The target is small ribosomal subunit protein uS10 from Nanoarchaeota.

Target sequence: MSMIRIKMWGTDLDTLNHFTNSILKIIEQLGIEKRGPVTLPTKIIRIPSMRTLGKRGTKIYETYQMKIYRRFIDVANDERFFKSYFINMQIPSRGFRISLKILK

Starting minibinder sequence: DEEEDDDEEVTEEELEEAYRRAIAAIRRGDYDALRRIMRKKKYKFSSRRLMELMALLAKKNGVEFEIEEDDQ

Backbone model:
Amino acid sequence: MSMIRIKMWGTDLDTLNHFTNSILKIIEQLGIEKRGPVTLPTKIIRIPSMRTLGKRGTKIYETYQMKIYRRFIDVANDERFFKSYFINMQIPSRGFRISLKILK
Amino acid sequence: DEEEDDDEEVTEEELEEAYRRAIAAIRRGDYDALRRIMRKKKYKFSSRRLMELMALLAKKNGVEFEIEEDDQ
């Protein structure tokens, strides 16, 4: 039986955790095969920004960081998973990215 | 014809119509209609179609979604 790899990327760790837990709950209720979740290294994006300090217009660089949390989980390629997903799951909001891949 | 079918007998035409109804439900935001379709065990959608519905639902809600092709 093939597996589906669900990759998840998000800037908000709580949102990522809630989505992962929702998937795990479905898997547990259905008793289907899974692998993971696997936590991938957090990606850090640095965004330099230049500011003018007031009085003399002196410029400084400030670096903003954005952390992108990443995980994947593999679930059995079973229609019951997908149907339960549609029945029960709320889609995460913006700043979230999902990728699906059929393994095998 | 408006008659309901028994559980285990669904024509390819009926399945295709159910899939189109699922797409339309997502596009108009009628998630109760989507859930009603998905609760029916007689509709055996392919994994590809189910993944496409997930993609459509995610995009409707502003979530980036991709279905990766296996190059093997």

All structures and binding outcomes described here are computational predictions, and none has been measured.

## Variant 1: positions 65, 66 and 70

The binder receives valine in place of Phe65, arginine in place of Glu66 and lysine in place of Asp70. Predicted affinity falls, and the starting design remains the running best. Phe65 lies against target Ile98 and Leu100, whereas valine only grazes Ile98. Arg66 keeps the backbone hydrogen bonds to that target strand but exchanges a salt bridge with target Arg97 for an approach of like charges. Position 70 stays peripheral. Lost packing and repulsion are both plausible costs, though neither is isolated.

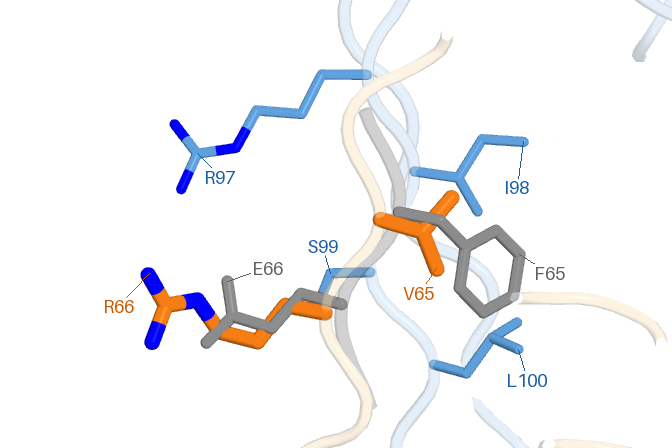
Arginine in place of Glu66 and valine in place of Phe65 near target Arg97, Ile98 and Leu100, with old side chains gray, new ones orange and target residues blue. Only one of the repeated predictions is pictured each time, with dashes for its possible hydrogen bonds; some don't hold up in repeat predictions, and the text doesn't count them.

## Variant 2: positions 35 and 51

With isoleucine in place of both Arg35 and Met51, predicted affinity falls, and the pair is discarded. Ile35 still touches target Ile87 but cannot donate arginine's hydrogen bond to its backbone. Ile51 meets target Phe82 and Leu100 but misses Ile102, which the longer methionine reaches. Either loss could matter.

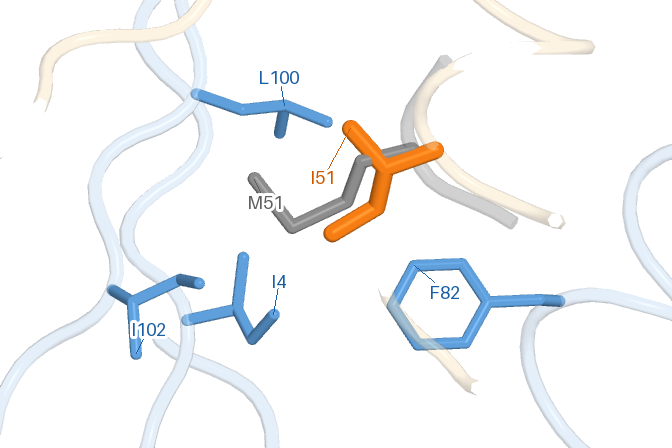
Isoleucine in place of Met51 near target Phe82, Leu100 and Ile102.

## Variant 3: positions 55 and 65

Valine in place of Ala55 accompanies alanine in place of Phe65. Predicted affinity rises, making this the running best. Alanine gives up the ring's packing against target Ile98 and Leu100, and Val55 only brushes Leu100. Elsewhere, binder Met51 gains contact with target Lys101, and binder Glu68 with target Ser99. The chains may settle together differently, but the mutated residues' own contacts do not explain the gain.

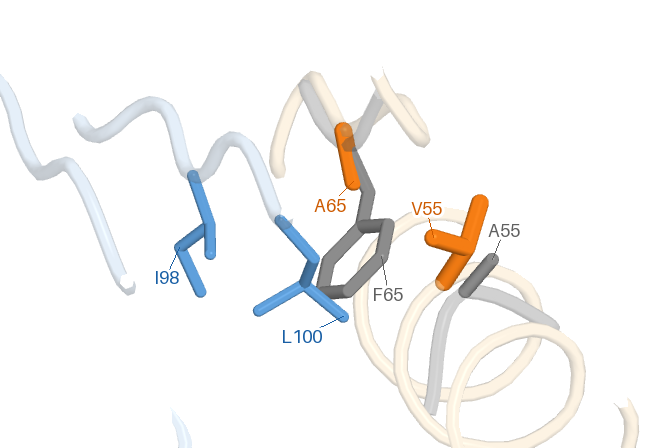
Alanine in place of Phe65 and valine in place of Ala55, with target Ile98 and Leu100.

## Variant 4: positions 40 and 66

Glutamate in place of Lys40 and leucine in place of Glu66 leave predicted affinity about level, so neither is kept. Position 40 bonds to target Lys83 through its backbone, whichever side chain it bears. Leu66 loses the salt bridge to target Arg97 but preserves backbone pairing with target Ile98 and Leu100, suggesting that this bridge is dispensable.

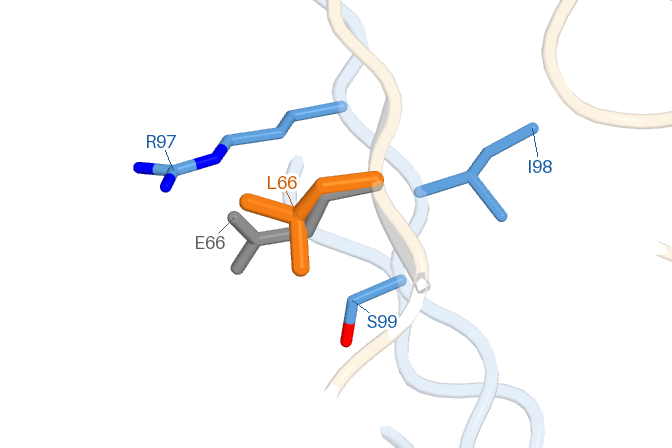
Leucine in place of Glu66 beside target Arg97, Ile98 and Ser99.

## Variant 5: positions 58, 61 and 69

This variant has phenylalanine in place of Ala58, histidine in place of Asn61 and proline in place of Glu69. Predicted affinity rises, and all three enter the running best. Alanine scarcely reaches target Ile98, while the phenyl ring spans a hydrophobic patch of target Phe19, Tyr85, Pro92 and Ile98. His61 rests on target Ile91 as asparagine does, and Pro69 makes no lasting contact. Binder Lys44 also meets target Glu79, and binder Val63 leaves target Ile98. Burial of the ring is an attractive explanation, but its share is not isolated.

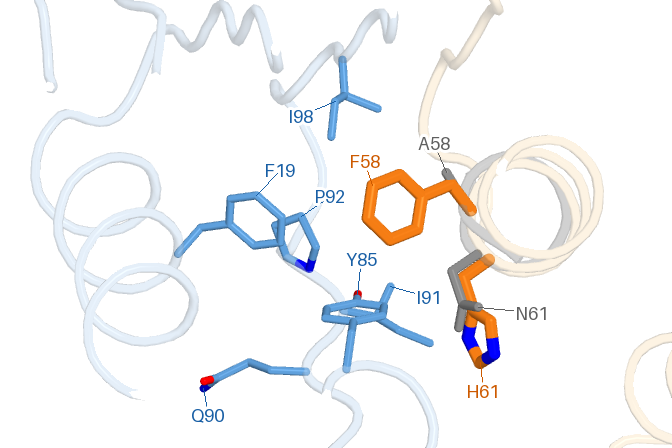
Phenylalanine in place of Ala58 and histidine in place of Asn61 among target Phe19, Tyr85, Ile91, Pro92 and Ile98.

## Variant 6: positions 1 and 35

With serine in place of Asp1 and lysine in place of Arg35, predicted affinity rises, and the variant becomes the running best. Position 1 has no persistent target contact in either form, and lysine leans on target Ile87 just as arginine does. The contacts leave this gain unexplained.

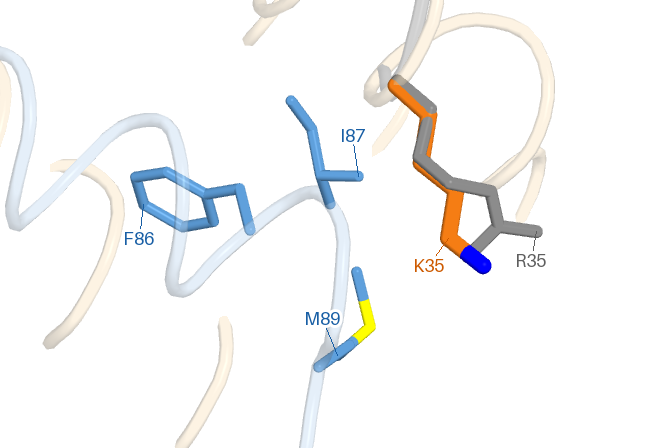
Lysine in place of Arg35 near target Phe86, Ile87 and Met89.

## Variant 7: positions 35 and 58

Arginine in place of Lys35 is combined with leucine in place of Phe58. Predicted affinity holds roughly steady, and the running best stands. Arg35 keeps the contact with target Ile87. Leucine retains only Ile98 of the ring's target partners, while binder Val63 picks up target Pro92. Binder Glu64 trades its salt bridge with target Arg97 for a backbone bond to target Phe96. An aromatic ring at 58 thus appears unnecessary.

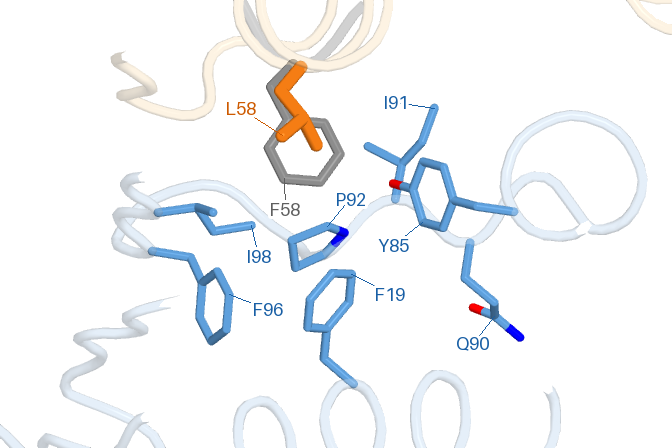
Leucine in place of Phe58 among target Phe19, Tyr85, Pro92 and Ile98.

## Variant 8: positions 44 and 69

Arginine in place of Lys44 and tyrosine in place of Pro69 make little difference to predicted affinity and are not adopted. Arginine turns a glancing contact with target Glu79 into a salt bridge, perhaps too exposed to water to add much. Tyr69 finds no stable partner, and the bridge to target Lys101 passes from binder Asp71 to Asp70.

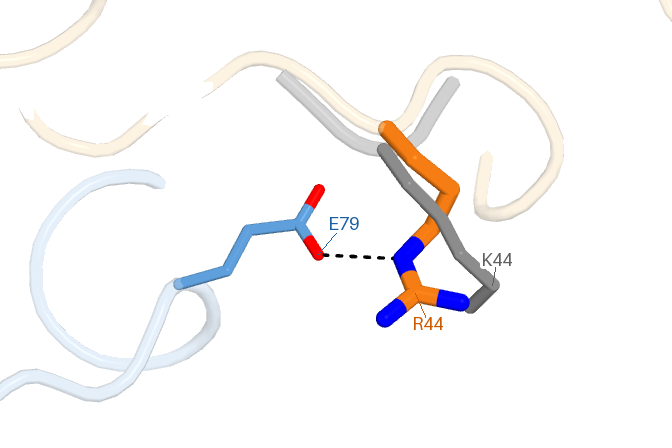
Arginine in place of Lys44 beside target Glu79.

## Variant 9: positions 35, 47 and 69

The mutations are arginine in place of Lys35, valine in place of Ser47 and valine in place of Pro69. Predicted affinity is essentially unchanged, so none is retained. Val47 gives up serine's hydrogen bond to target Asn77 and instead fits against target Ile4, Asn77, Asp78, Glu79 and Phe82, possibly an even exchange. Position 35 still touches target Ile87, and Val69 has no regular contact.

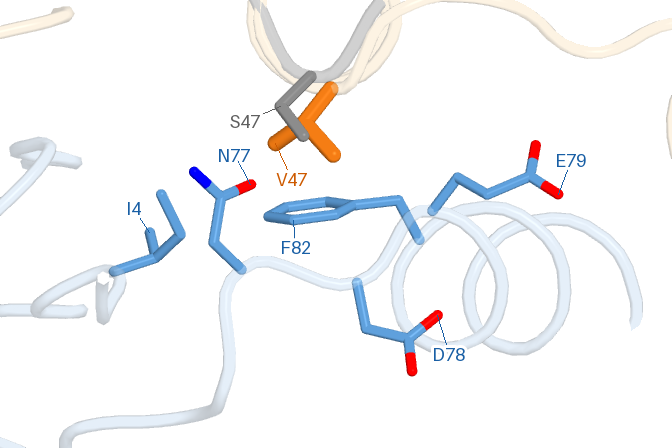
Valine in place of Ser47 with target Ile4, Asn77, Asp78, Glu79 and Phe82.

## Variant 10: positions 64 and 66

With proline in place of Glu64 and arginine in place of Glu66, predicted affinity stays about the same, and the running best is kept. Both glutamates' salt bridges to target Arg97 disappear, yet the backbone bonds to target Ile98 and Leu100 survive. Recognition here seems to rest more on strand pairing than on charge, which casts doubt on Arg66 as the sole cause of the fall in variant 1.

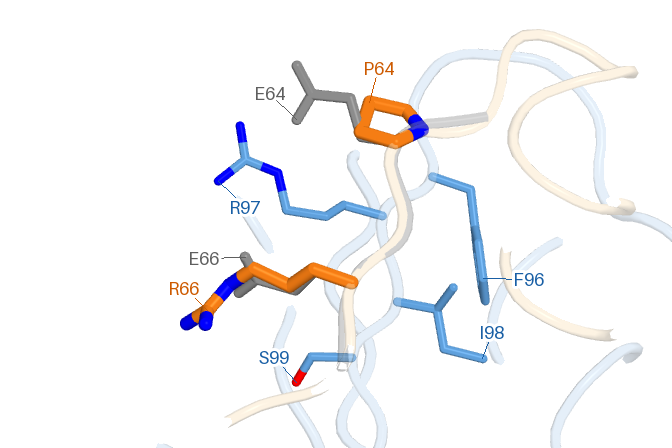
Arginine in place of Glu66 and proline in place of Glu64 along target Phe96 to Ser99.

## Variant 11: positions 31 and 47

Aspartate in place of Tyr31 joins valine in place of Ser47. Predicted affinity hardly moves, and both are set aside. Aspartate touches target Met89 as tyrosine does, so that contact seems not to need a ring. Val47 again swaps a hydrogen bond for packing, and binder Met51 gains target Ile4.

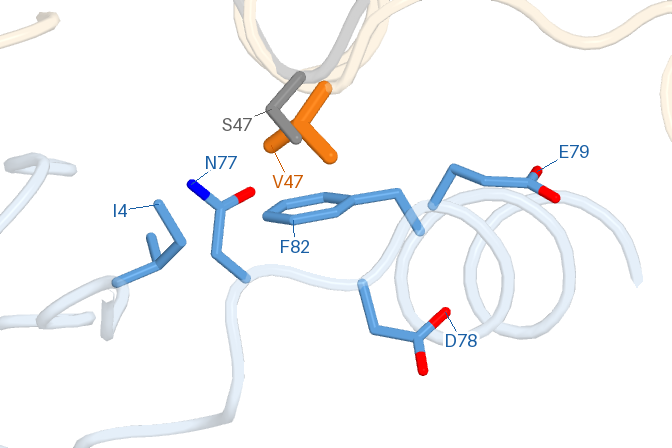
Valine in place of Ser47 near target Ile4, Asn77 and Phe82.

## Variant 12: positions 47 and 59

Valine in place of Ser47, now with glutamine in place of Lys59, leaves predicted affinity level and the running best unchanged. Neither residue at 59 engages the target, making this a cleaner test of position 47. Valine's broader packing appears to be worth about as much as serine's hydrogen bond to target Asn77.

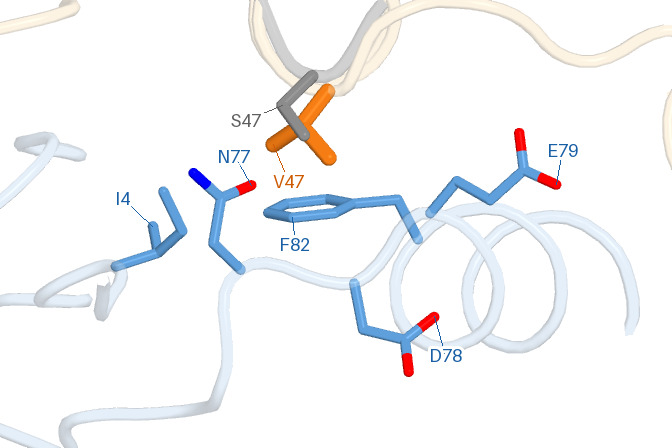
Valine in place of Ser47 beside target Asn77, Asp78 and Glu79.

## Variant 13: positions 48 and 51

With tryptophan in place of both Arg48 and Met51, predicted affinity falls sharply, and the variant is dropped. Position 48 remains out of steady contact. Trp51 keeps methionine's target partners, Phe82, Leu100 and Ile102, and adds Ile4. Binder Lys35 and Met38 also gain contacts, but binder Met54 loses target Leu100. The rigid indole may disturb neighboring packing, although a cost from Trp48 cannot be excluded.

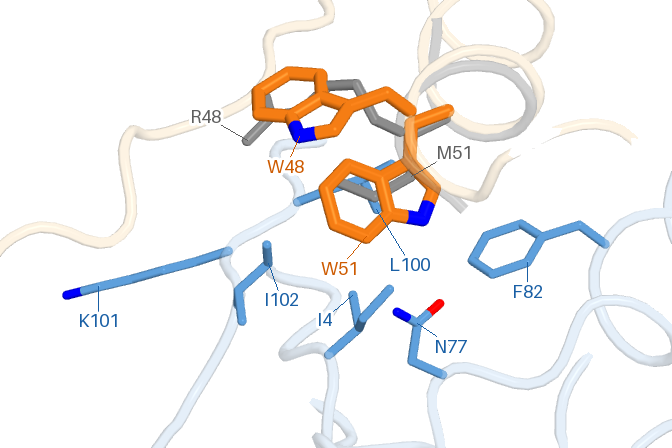
Tryptophan in place of Met51 and Arg48, with target Ile4, Phe82, Leu100 and Ile102.

## Variant 14: positions 45 and 63

Histidine in place of Phe45 and isoleucine in place of Val63 give much the same predicted affinity and are not carried forward. Phe45 skims the target, whereas His45 forms a backbone hydrogen bond to target Glu79. Ile63 adds target Pro92 to valine's contact with target Phe96. These additions bring no evident benefit.

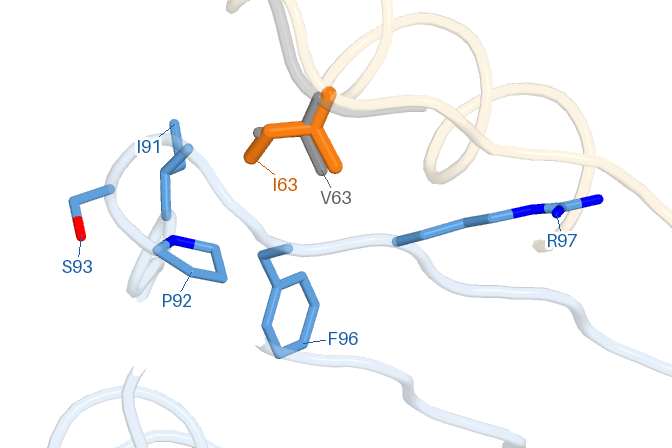
Isoleucine in place of Val63 near target Pro92 and Phe96.

## Variant 15: positions 65 and 67

The binder strand takes tryptophan in place of Ala65 and tyrosine in place of Ile67. Predicted affinity falls steeply, so the running best stands. Trp65 restores packing against target Ile98 and Leu100, while Tyr67, like isoleucine, makes only marginal contact. Binder Glu68 loses its hydrogen bond and packing with target Ser99. The added bulk may displace the strand, consistent with the gain that accompanies Ala65 in variant 3.

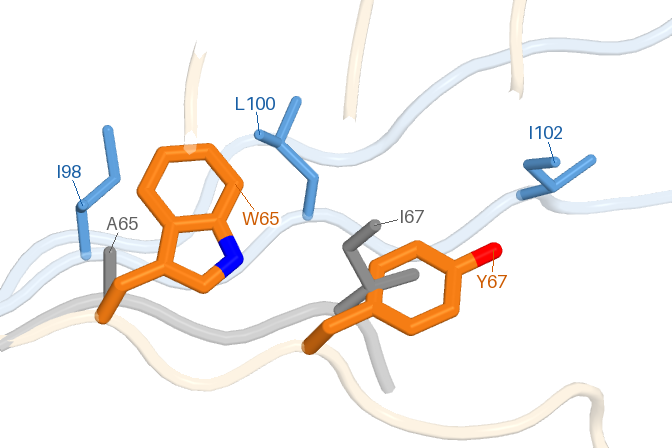
Tryptophan in place of Ala65 and tyrosine in place of Ile67, with target Ile98, Leu100 and Ile102.

## Variant 16: positions 64 and 68

Lysine in place of Glu64 comes with glutamine in place of Glu68. Predicted affinity is little altered, and neither is kept. Lys64 loses the salt bridge to target Arg97 but retains its backbone bond to target Ile98. Gln68 reproduces glutamate's contacts with target Ser99, Leu100 and Lys101. Charge again looks secondary.

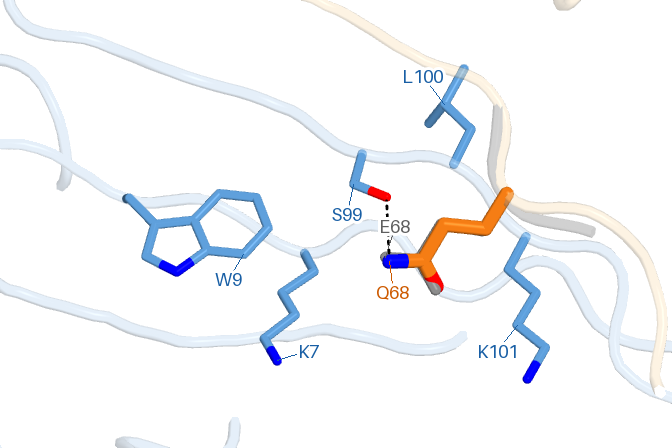
Glutamine in place of Glu68 near target Lys7, Ser99, Leu100 and Lys101.

## Variant 17: positions 43 and 72

With phenylalanine in place of Tyr43 and isoleucine in place of Gln72, predicted affinity remains similar, and the running best stays. Position 43 bonds to target Lys83 through its backbone, so the hydroxyl appears expendable. Ile72 loses only a faint contact with target Lys104.

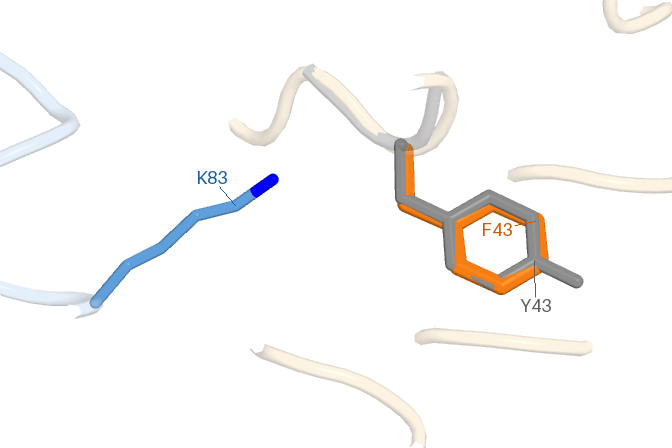
Phenylalanine in place of Tyr43 beside target Lys83.

## Variant 18: positions 47 and 58

Valine in place of Ser47 and leucine in place of Phe58 leave predicted affinity about even and are not adopted. Valine again replaces the bond to target Asn77 with packing, while leucine keeps only target Ile98. Binder Lys35, Met38 and Leu50 gain contacts that may compensate. Binder Met54 loses target Leu100 here too, so that loss alone is unlikely to explain variant 13.

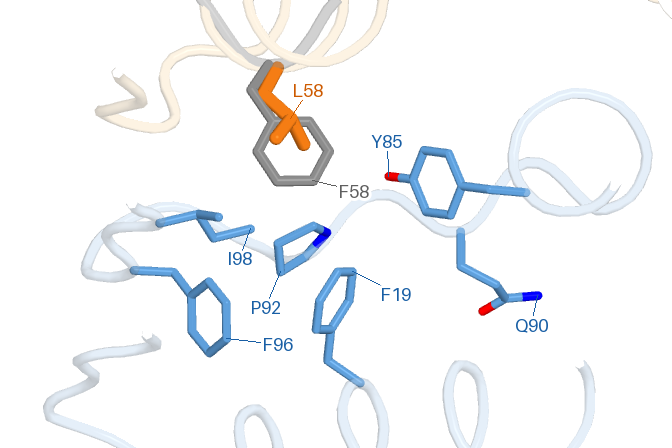
Leucine in place of Phe58 near target Phe19, Tyr85, Pro92 and Ile98.

## Variant 19: positions 38 and 40

Leucine in place of Met38 is paired with tryptophan in place of Lys40. Predicted affinity falls, and the pair is rejected. Methionine spans target Lys83 and Phe86, but leucine reaches only Phe86. Trp40 preserves the backbone bond to target Lys83. Lost reach at 38 is a plausible cause, though the bulky tryptophan may contribute.

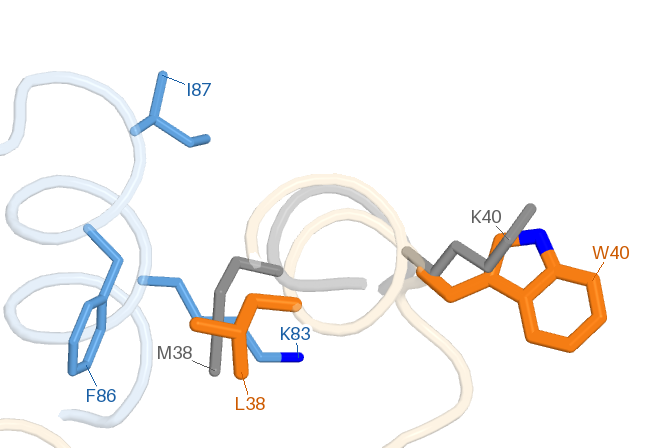
Leucine in place of Met38 and tryptophan in place of Lys40, with target Lys83, Phe86 and Ile87.

## What the predictions favor

The overall best is variant 6, whose predicted affinity is far above that of the start and whose interface is modelled with confidence. It carries Ser1, Lys35, Val55, Phe58, His61, Ala65 and Pro69.

Final sequence: SEEEDDDEEVTEEELEEAYRRAIAAIRRGDYDALKRIMRKKKYKFSSRRLMELMVLLFKKHGVEAEIEPDDQ

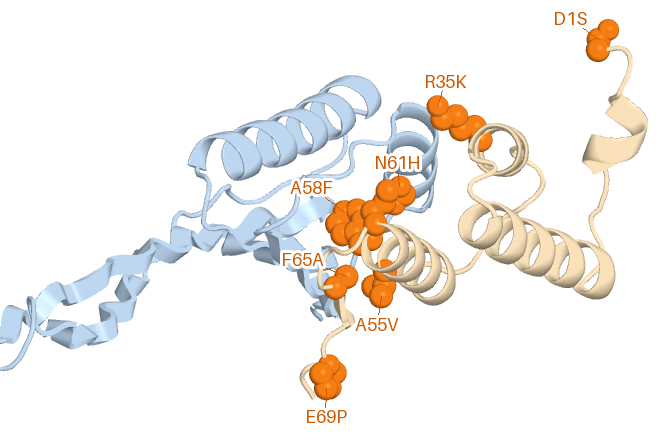
The final complex, with the target pale blue, the binder pale orange and side chains that differ from the start as orange spheres.

The predictions favor a hydrophobic helical face, formed by binder Leu50, Met51, Leu53, Met54 and Leu57, over target Phe82, Tyr85, Phe86 and Leu100. Flexible methionine seems suited to binder positions 38 and 51, and a sizeable hydrophobic residue, phenylalanine or leucine, to 58. Position 47 accepts serine or valine.

They also favor backbone pairing of binder positions 64, 66 and 68 with target Ile98 and Leu100, with a small residue at binder position 65. The pairing positions tolerate changes of charge, and binder positions 40 and 43 hold target Lys83 through their backbones. Extra peripheral salt bridges appear to offer little.

The changes to avoid, each inferred from combined mutations, are branched replacements for the methionines at 38 and 51, tryptophans at 48 and 51, and large aromatic residues at 65 and 67.